Lecture notes: a nanobody on the flagellar protein FliT

The surface covered here joins the faces of helices to nearby loops. The helices offer apolar side chains, a histidine and arginines; the loops add aromatic rings, an aspartate and exposed backbone. The target is FliT from Comamonadaceae, a flagellar protein, and the sequence shown may be one domain of it. The binder is a nanobody, whose three CDR loops supply most of the contacts. Structures and outcomes alike are computed, not measured: each effect on binding is a call based on how a structure prediction model judged the interface. Whether any of these designs binds in reality is unknown. Numbering is sequential along each chain as shown.

Target, FliT: MEFLVAAALERYQASWDQLIDSWFDRERFRTVNAELDEIRKLAAALPQLSVDMVEVIMRHAQLLHALVRTAGSRHAAQVIALRDKHLTAINAIRGKCTRLLAASH

Starting nanobody: QVQLQESGGGLVQAGGSLRLSCAASGTLSGLYAMGWYRQAPGKEREFVATISSGGATNYADSVKGRFTISRDNAKNTVYLQMNSLKPEDTAVYYCAVFILGRGISFYWGQGTQVTVSS

Predicted starting complex, target first:
């Protein structure tokens, strides 16, 4: 289960990078939302991730709002700050998945 | 539901100017952005310029200094002033609106042709 969450996070992070690079692409918006829902479903089996999952969901929404507020300006201070917080939240789940996999041996 | 109508396209000589308009019908409220994308033959649709409901603007590097996006809040209309036009600017220009409400809504116009001759 932890491996599946980590793999889904990698796809999710890559899809976000593509979205920001090509802003206002409906298919890329759909992709990041669908991948977040996939991670949420997978992580439901891992109670240790519940707080971290709430953080990722919150930062996802905050980053979307900032992109609309700034007309897709990826260099705006608020977008840069929220991208960093979003990446930090992703890395917290990734780190827990790695530790849980190591502990299972 | 939002409908978008582009106008102002046409044929122009290199170095010339055009002004595109996009009128939105329906309700635009809350957090949204409107803007322009373009698609040249055989290429993917590319970002040109956007303006947010709060007035923030963003431009593709290829058009900075030549194109200006603006809006008339009272008319729900966005404009693209295109100056110093080049043959490389030849494309169908699409108006788009992105609305962030309960969900995410995205609407396209039907497009207007801009042709820049040398």
């Amino acid at each position: 289960m932890e491996f599946l969450v980590a793999a889904a996070l990698e796809r999710y992070q890559a899809s976000w990078d593509q979205l920001i690079d090509s802003w206002f692409d409906r298919e890329r918006f759909r992709t990041v939302n669908a991948e977040l829902d996939e991670i949420r479903k997978l992580a439901a089996a891992l109670p240790q991730l519940s707080v971290d999952m709430v953080e990722v969901i919150m930062r996802h929404a905050q980053l979307l709002h900032a992109l609309v507020r700034t007309a897709g300006s990826r260099h705006a201070a608020q977008v840069i700050a929220l991208r960093d917080k979003h990446l930090t939240a992703i890395n917290a789940i990734r780190g827990k998945c790695t530790r849980l996999l190591a502990a299972s041996h | 539901q939002v409908q978008l109508q582009e106008s102002g396209g046409g044929l122009v000589q290199a170095g010339g100017s055009l002004r595109l308009s996009c009128a939105a019908s329906g309700t635009l409220s809350g957090l949204y952005a409107m803007g322009w994308y373009r698609q040249a033959p055989g290429k993917e649709r590319e970002f040109v310029a956007t303006i947010s409901s709060g007035g923030a603007t963003n431009y593709a590097d290829s058009v900075k200094g030549r194109f200006t996006i603006s809006r008339d809040n009272a008319k729900n209309t966005v404009y693209l002033q295109m100056n110093s036009l080049k043959p490389e600017d030849t494309a169908v220009y699409y108006c788009a609106v992105f609305i962030l409400g309960r969900g995410i809504s995205f609407y396209w116009g039907q497009g207007t042709q801009v042709t820049v001759s040398s």

On the target, the main helical residues are Arg26, Phe29, Leu64, His65, Val68 and Arg69, and the main loop residues are Trp23, Phe24, Asp25, Ala71 and Gly72. In the starting model, the binder's Leu31 (CDR1) lies against His65, Val68 and Arg69. Its CDR2 uses Thr50, Ser52 and Asn58 to hydrogen-bond to target backbone, while CDR3 brings Phe98, Leu100, Ile104 and Phe106 to the apolar and aromatic patches. Each step below starts from the best design so far.

Step 1. The mutations are L31Q in CDR1 and L100S in CDR3. Both leucines touch target His65 and Val68; Leu31 also reaches Arg69, and Leu100 reaches Leu64. Predicted affinity is lower, so the starting design stays. The model settles on no reliable placement for the new side chains. A likely reason is that two polar groups replace apolar ones beside Val68, though the pair cannot be split.

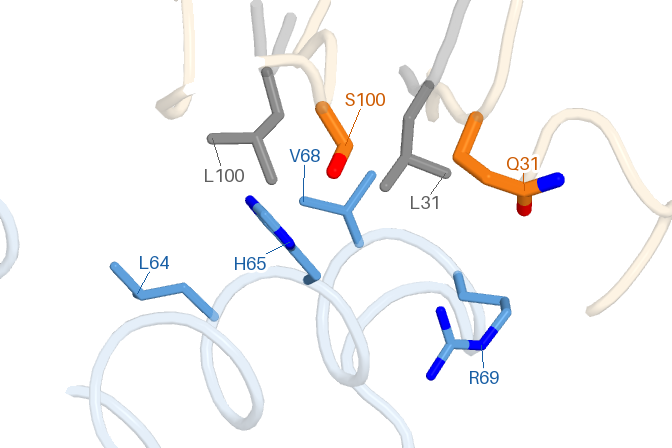
Close-up of L31Q and L100S near target Leu64, His65, Val68 and Arg69, with old side chains gray, new ones orange and target residues blue. Each close-up shows one of several predicted models, with close polar atoms joined by dashes; some don't hold up in repeat predictions, and the text doesn't count them.

Step 2. The mutation is F106E, near the end of CDR3. Phe106 packs against target Phe24 and Arg26. Computed binding goes down, and the mutation is not kept. The position of Glu106 is uncertain, so its contacts cannot be read. Glutamate could in principle pair with Arg26, but in this background the charge probably does not repay the loss of an aromatic ring beside Phe24.

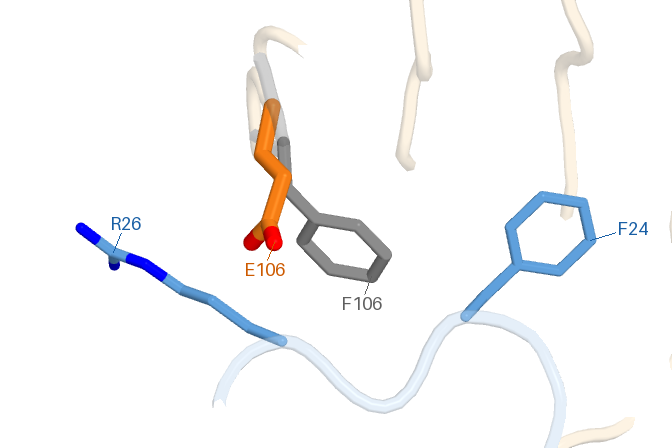
Close-up of F106E beside target Phe24 and Arg26.

Step 3. Two CDR3 mutations come together, L100A and I104L. Leu100 sits on target Leu64, His65 and Val68, and Ile104 on Phe29. The pair is predicted to be beneficial, and both mutations are carried forward. Ala100 keeps His65 and Val68 but gives up Leu64; Leu104 still packs on Phe29, which Phe106 now reaches too. Ser52 loses its packing on Ala71, and Phe98 its packing on Phe29. Perhaps the smaller side chain at 100 lets the loop settle better, but neither mutation was tried alone.

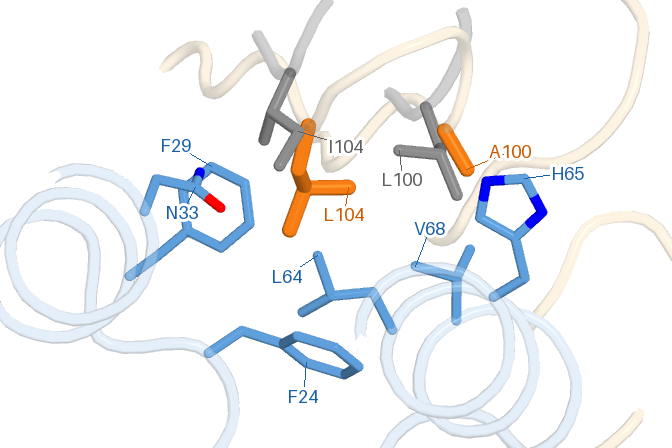
Close-up of L100A and I104L with target Phe24, Phe29, Asn33, Leu64, His65 and Val68.

Step 4. The mutations are L31P in CDR1 and S52Y in CDR2. Leu31 covers target His65, Val68 and Arg69, while the Ser52 side chain hydrogen-bonds to the backbone of Arg69 and packs on that residue. The result is a large predicted loss, and the best design so far is unchanged. Neither new side chain is placed with confidence. Tyrosine is much bulkier than serine and may not fit where Ser52 sat, but proline could equally be to blame.

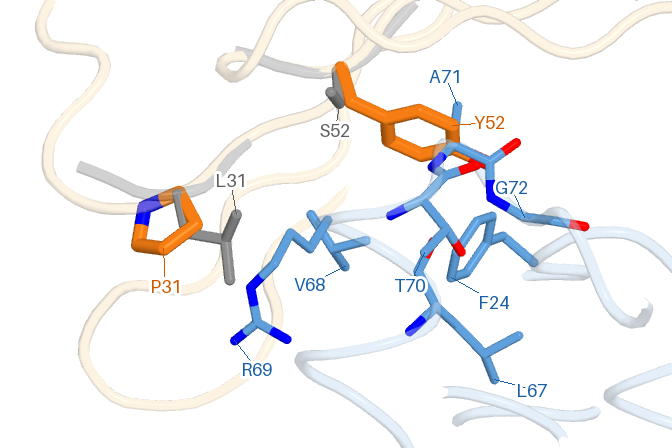
Close-up of L31P and S52Y, laid onto the earlier design's pose, with target Val68, Arg69, Ala71 and neighboring residues.

Step 5. Two CDR2 mutations are paired, T50L and N58I. Thr50 hydrogen-bonds to the backbone of target Ala71 and packs on it; Asn58 bonds to the backbone of Ala71 and Gly72 and also packs on Ala71. Predicted affinity is much lower, and neither mutation is kept. The new contacts are unreadable. The simplest inference is that leucine and isoleucine have no side-chain polar group with which to replace those hydrogen bonds.

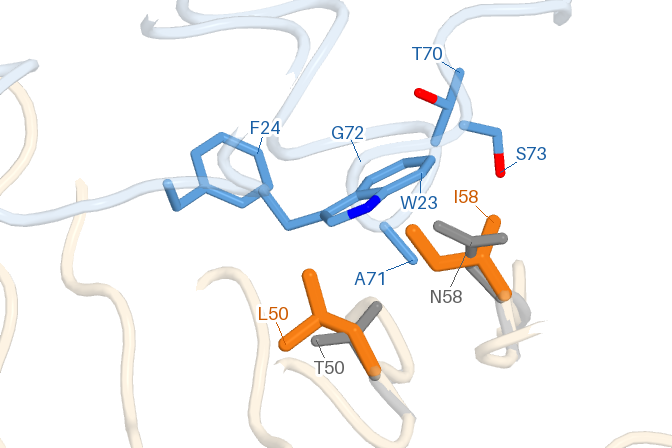
Close-up of T50L and N58I, laid onto the earlier design's pose, near target Phe24, Ala71, Gly72 and Ser73.

Step 6. The mutation is S105T in CDR3. Ser105 makes no lasting contact with the target. The change is predicted to be neutral, and the best design so far stays as it is. Thr105 makes no steady contact either. This fits a conservative swap, one small hydroxyl residue for another, away from the target.

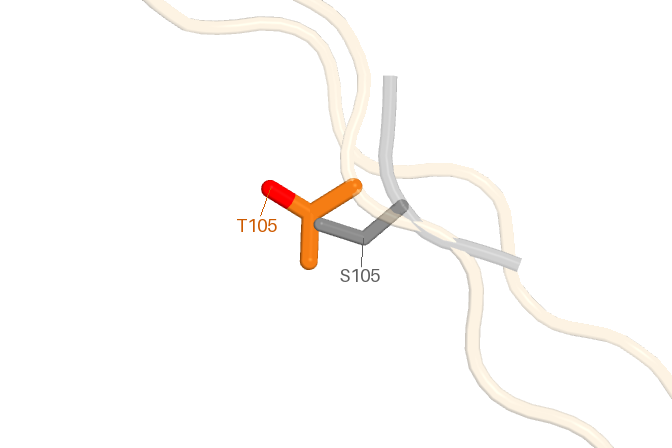
Close-up of S105T, where no target residue is close enough to be drawn.

Step 7. S52D in CDR2 is combined with F106Y in CDR3. Ser52 hydrogen-bonds to the backbone of target Arg69 and packs on it; Phe106 packs on Phe24, Arg26 and Phe29. Computed binding goes down sharply, and the pair is dropped. Neither new side chain has a dependable position. An aspartate near Arg69 might look attractive on charge alone, so the predicted contacts leave this loss unexplained, and it cannot be assigned to either mutation.

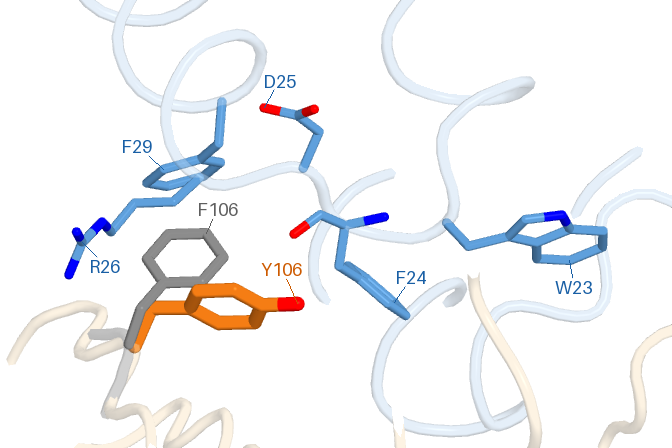
Close-up of F106Y, laid onto the earlier design's pose, with target Phe24, Arg26, Phe29 and neighboring residues.

Step 8. The mutations are G103V and F106I, both in CDR3. Gly103 makes only marginal contact with target Phe29, whereas Phe106 packs on Phe24, Arg26 and Phe29. The pair is predicted to be deleterious and goes no further. Val103 makes slight contact with Asn33. Ile106 keeps Arg26 and Phe29 but loses Phe24, and framework Trp108 gains packing on Arg26. Losing an aromatic partner for Phe24 is a plausible cause, though Val103 may contribute.

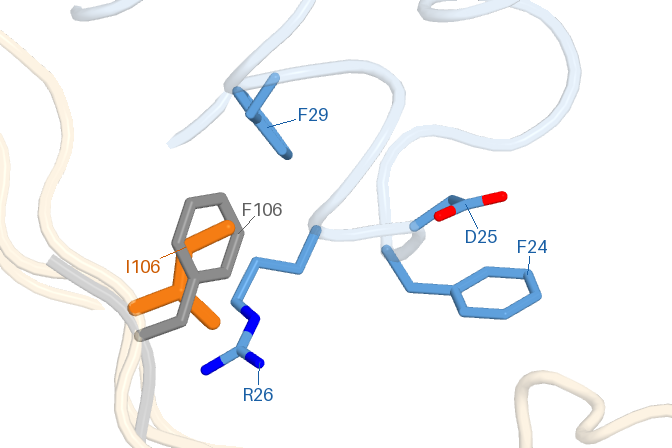
Close-up of F106I with target Phe24, Asp25, Arg26 and Phe29.

Step 9. The mutation is A33V in CDR1. Ala33 is at the edge of the interface, with a faint contact to target Val68. The outcome is a predicted loss, and alanine remains. The model gives no trustworthy placement for Val33. The added bulk may be hard to accommodate here, even though valine is apolar like its neighbor on the target.

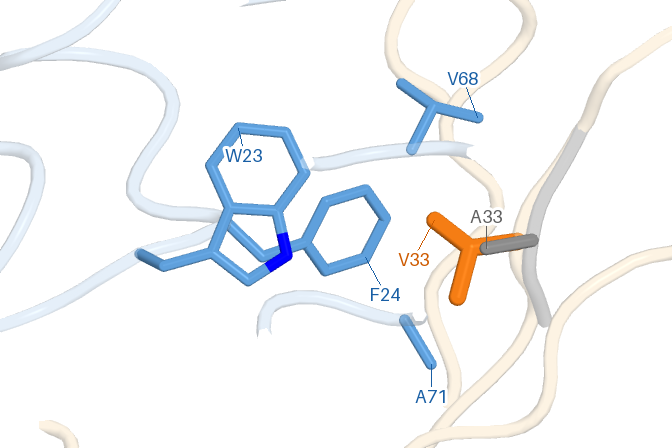
Close-up of A33V near target Trp23, Phe24, Val68 and Ala71.

Step 10. F106E is tried on the current background, which has Ala100 and Leu104. Phe106 packs on target Phe24, Arg26 and Phe29. This time there is a large predicted gain, and F106E is carried forward. Glu106 forms a salt bridge with Arg26 and still packs on Phe24 and Arg26. Leu104 adds packing on Trp23, and the backbone of Gly103 hydrogen-bonds to His65. On the debit side, Thr50 loses its bond to the Ala71 backbone, and binder Glu44 lies near the like-charged Asp25. The opposite charges of Glu106 and Arg26 probably help, but step 2 shows that the benefit depends on the background.

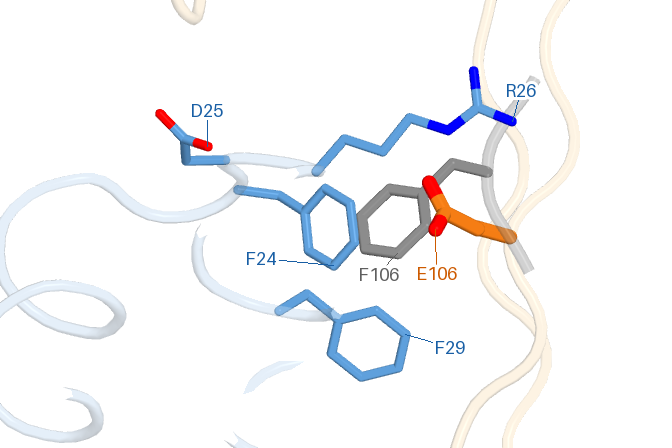
Close-up of F106E with target Phe24, Asp25, Arg26 and Phe29.

Step 11. The mutation is R102S in CDR3. Arg102 makes only glancing contact with target Ala61 and His65. Predicted affinity is about the same, and arginine stays. Ser102 makes the same weak contacts, which suggests that the long charged side chain was contributing little.

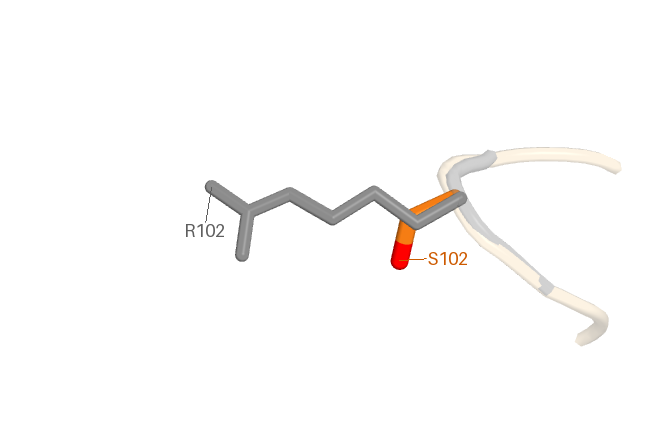
Close-up of R102S, where no target residue is close enough to be drawn.

Step 12. The mutation is G101Y in CDR3. The backbone of Gly101 hydrogen-bonds to target His65. The change is predicted to be neutral, and glycine stays. Tyr101 loses that bond and touches His65 only lightly, but the backbone of neighboring Arg102 now bonds to His65. Ala100 adds packing on Val68, and Glu44 is no longer close to Asp25. One backbone bond seems to stand in for the other.

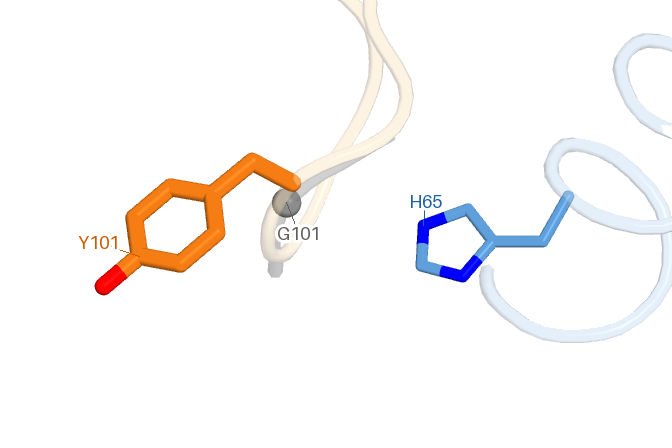
Close-up of G101Y beside target His65.

Step 13. Two CDR3 mutations are paired, F98Y and G101F. Phe98 packs on target Phe24, and the backbone of Gly101 hydrogen-bonds to His65. Computed binding falls a long way, and neither mutation is kept. Tyr98 still packs on Phe24; Phe101 touches His65 only slightly and loses the backbone bond. Those contacts do not account for so large a drop. Since G101Y was neutral, the added hydroxyl at 98 is a suspect, but this is not isolated.

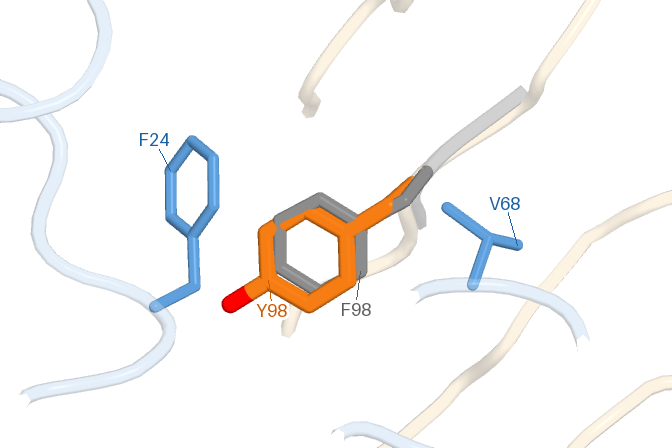
Close-up of F98Y with target Phe24 and Val68.

Step 14. The mutations are L31I in CDR1 and F98V in CDR3. Leu31 packs on target His65, Val68 and Arg69, and Phe98 on Phe24. The pair is predicted to be strongly deleterious, so both original residues remain. The new side chains have no reliable placement. Valine lacks the aromatic ring that Phe98 sets against Phe24, a likely part of the cause, while the share due to Ile31 is unknown.

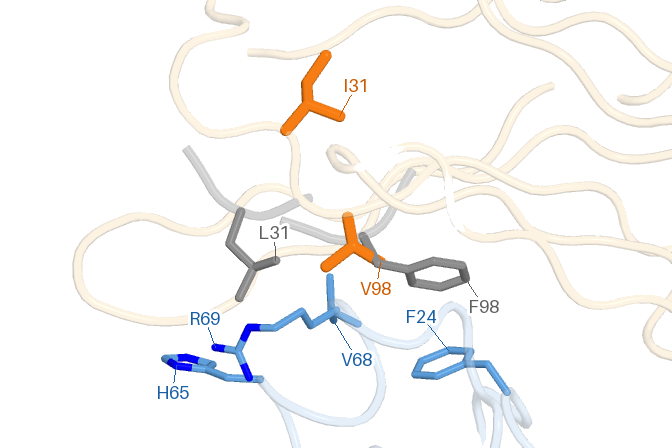
Close-up of L31I and F98V, laid onto the earlier design's pose, with target Phe24, His65, Val68 and Arg69.

Step 15. The mutation is A56D in CDR2. Ala56 packs on target Thr70. Predicted affinity is lower, and alanine stays. Asp56 has only slight contact with Arg69, Thr70 and Ala71. Despite the nearby arginine, no salt bridge appears, so the charge probably gains no partner to make up for the lost packing.

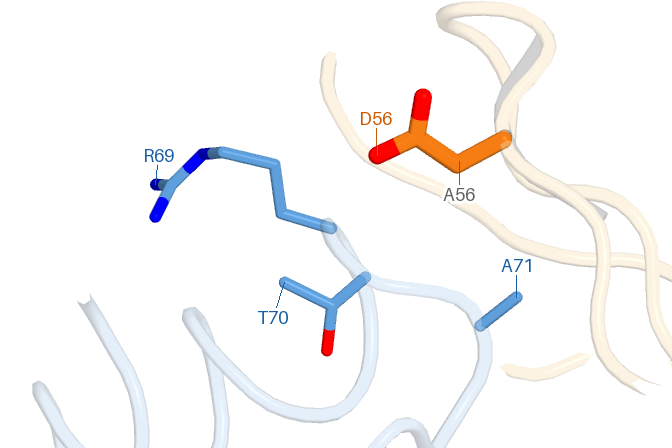
Close-up of A56D near target Arg69, Thr70 and Ala71.

Step 16. The mutation is L31Y in CDR1, on its own. Leu31 packs on target His65, Val68 and Arg69. A large predicted loss follows, and leucine stays. Tyr31 keeps Arg69 but gives up His65 and Val68. Thr50 regains its bond to the Ala71 backbone and Ala100 packs on Val68, yet these gains do not compensate. The larger, more polar side chain seems a poorer match for the spot beside Val68.

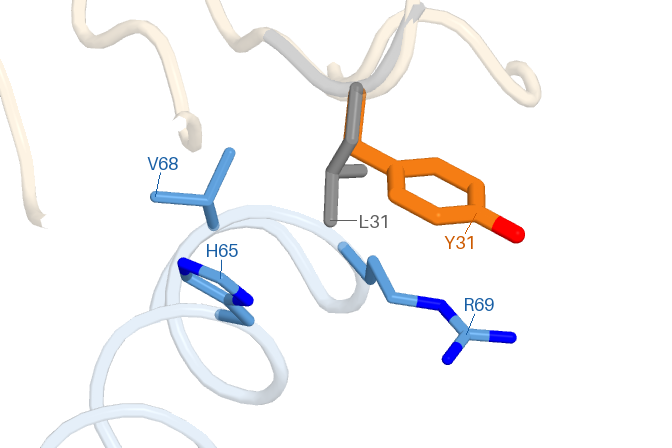
Close-up of L31Y with target His65, Val68 and Arg69.

The best design overall is the one from step 10. It carries L100A, I104L and F106E, and its predicted affinity is far higher than that of the start.

Final nanobody: QVQLQESGGGLVQAGGSLRLSCAASGTLSGLYAMGWYRQAPGKEREFVATISSGGATNYADSVKGRFTISRDNAKNTVYLQMNSLKPEDTAVYYCAVFIAGRGLSEYWGQGTQVTVSS

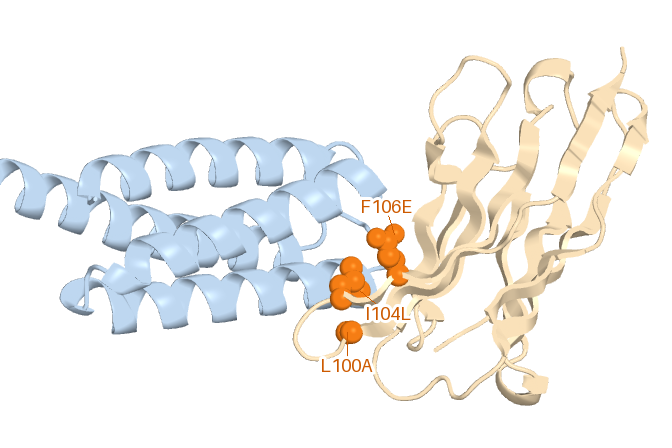
The whole final complex, with the target pale blue, the binder pale orange and the side chains that differ from the start shown as orange spheres.

What does this target want from a binder? Against His65, Val68 and Arg69, the predictions favor leucine at 31: tyrosine alone costs a lot, and glutamine, proline and isoleucine all appear in losing pairs. Against Phe24, they favor phenylalanine at 98, although tyrosine and valine were tested only alongside other mutations.

In CDR2, small or polar side chains suit the exposed backbone. Ser52 bonds to Arg69 and Asn58 to Ala71 and Gly72, while Thr50 packs on Ala71; replacements at these positions lost only in pairs, so their separate weights are unknown. Alanine is favored at 56 over aspartate, and at 33 over valine.

In CDR3, alanine at 100 and leucine at 104 are favored together, with Leu104 filling the apolar ground between Trp23, Phe29 and Val68. Glutamate at 106 is favored opposite Arg26, but only once that pair is in place. Positions 101, 102 and 105 tolerate at least one substitution each, so they look like poor places to seek large gains. The things to avoid are bulk at 33, charge at 56, and the assumption that a mutation rejected in one background will fail in another.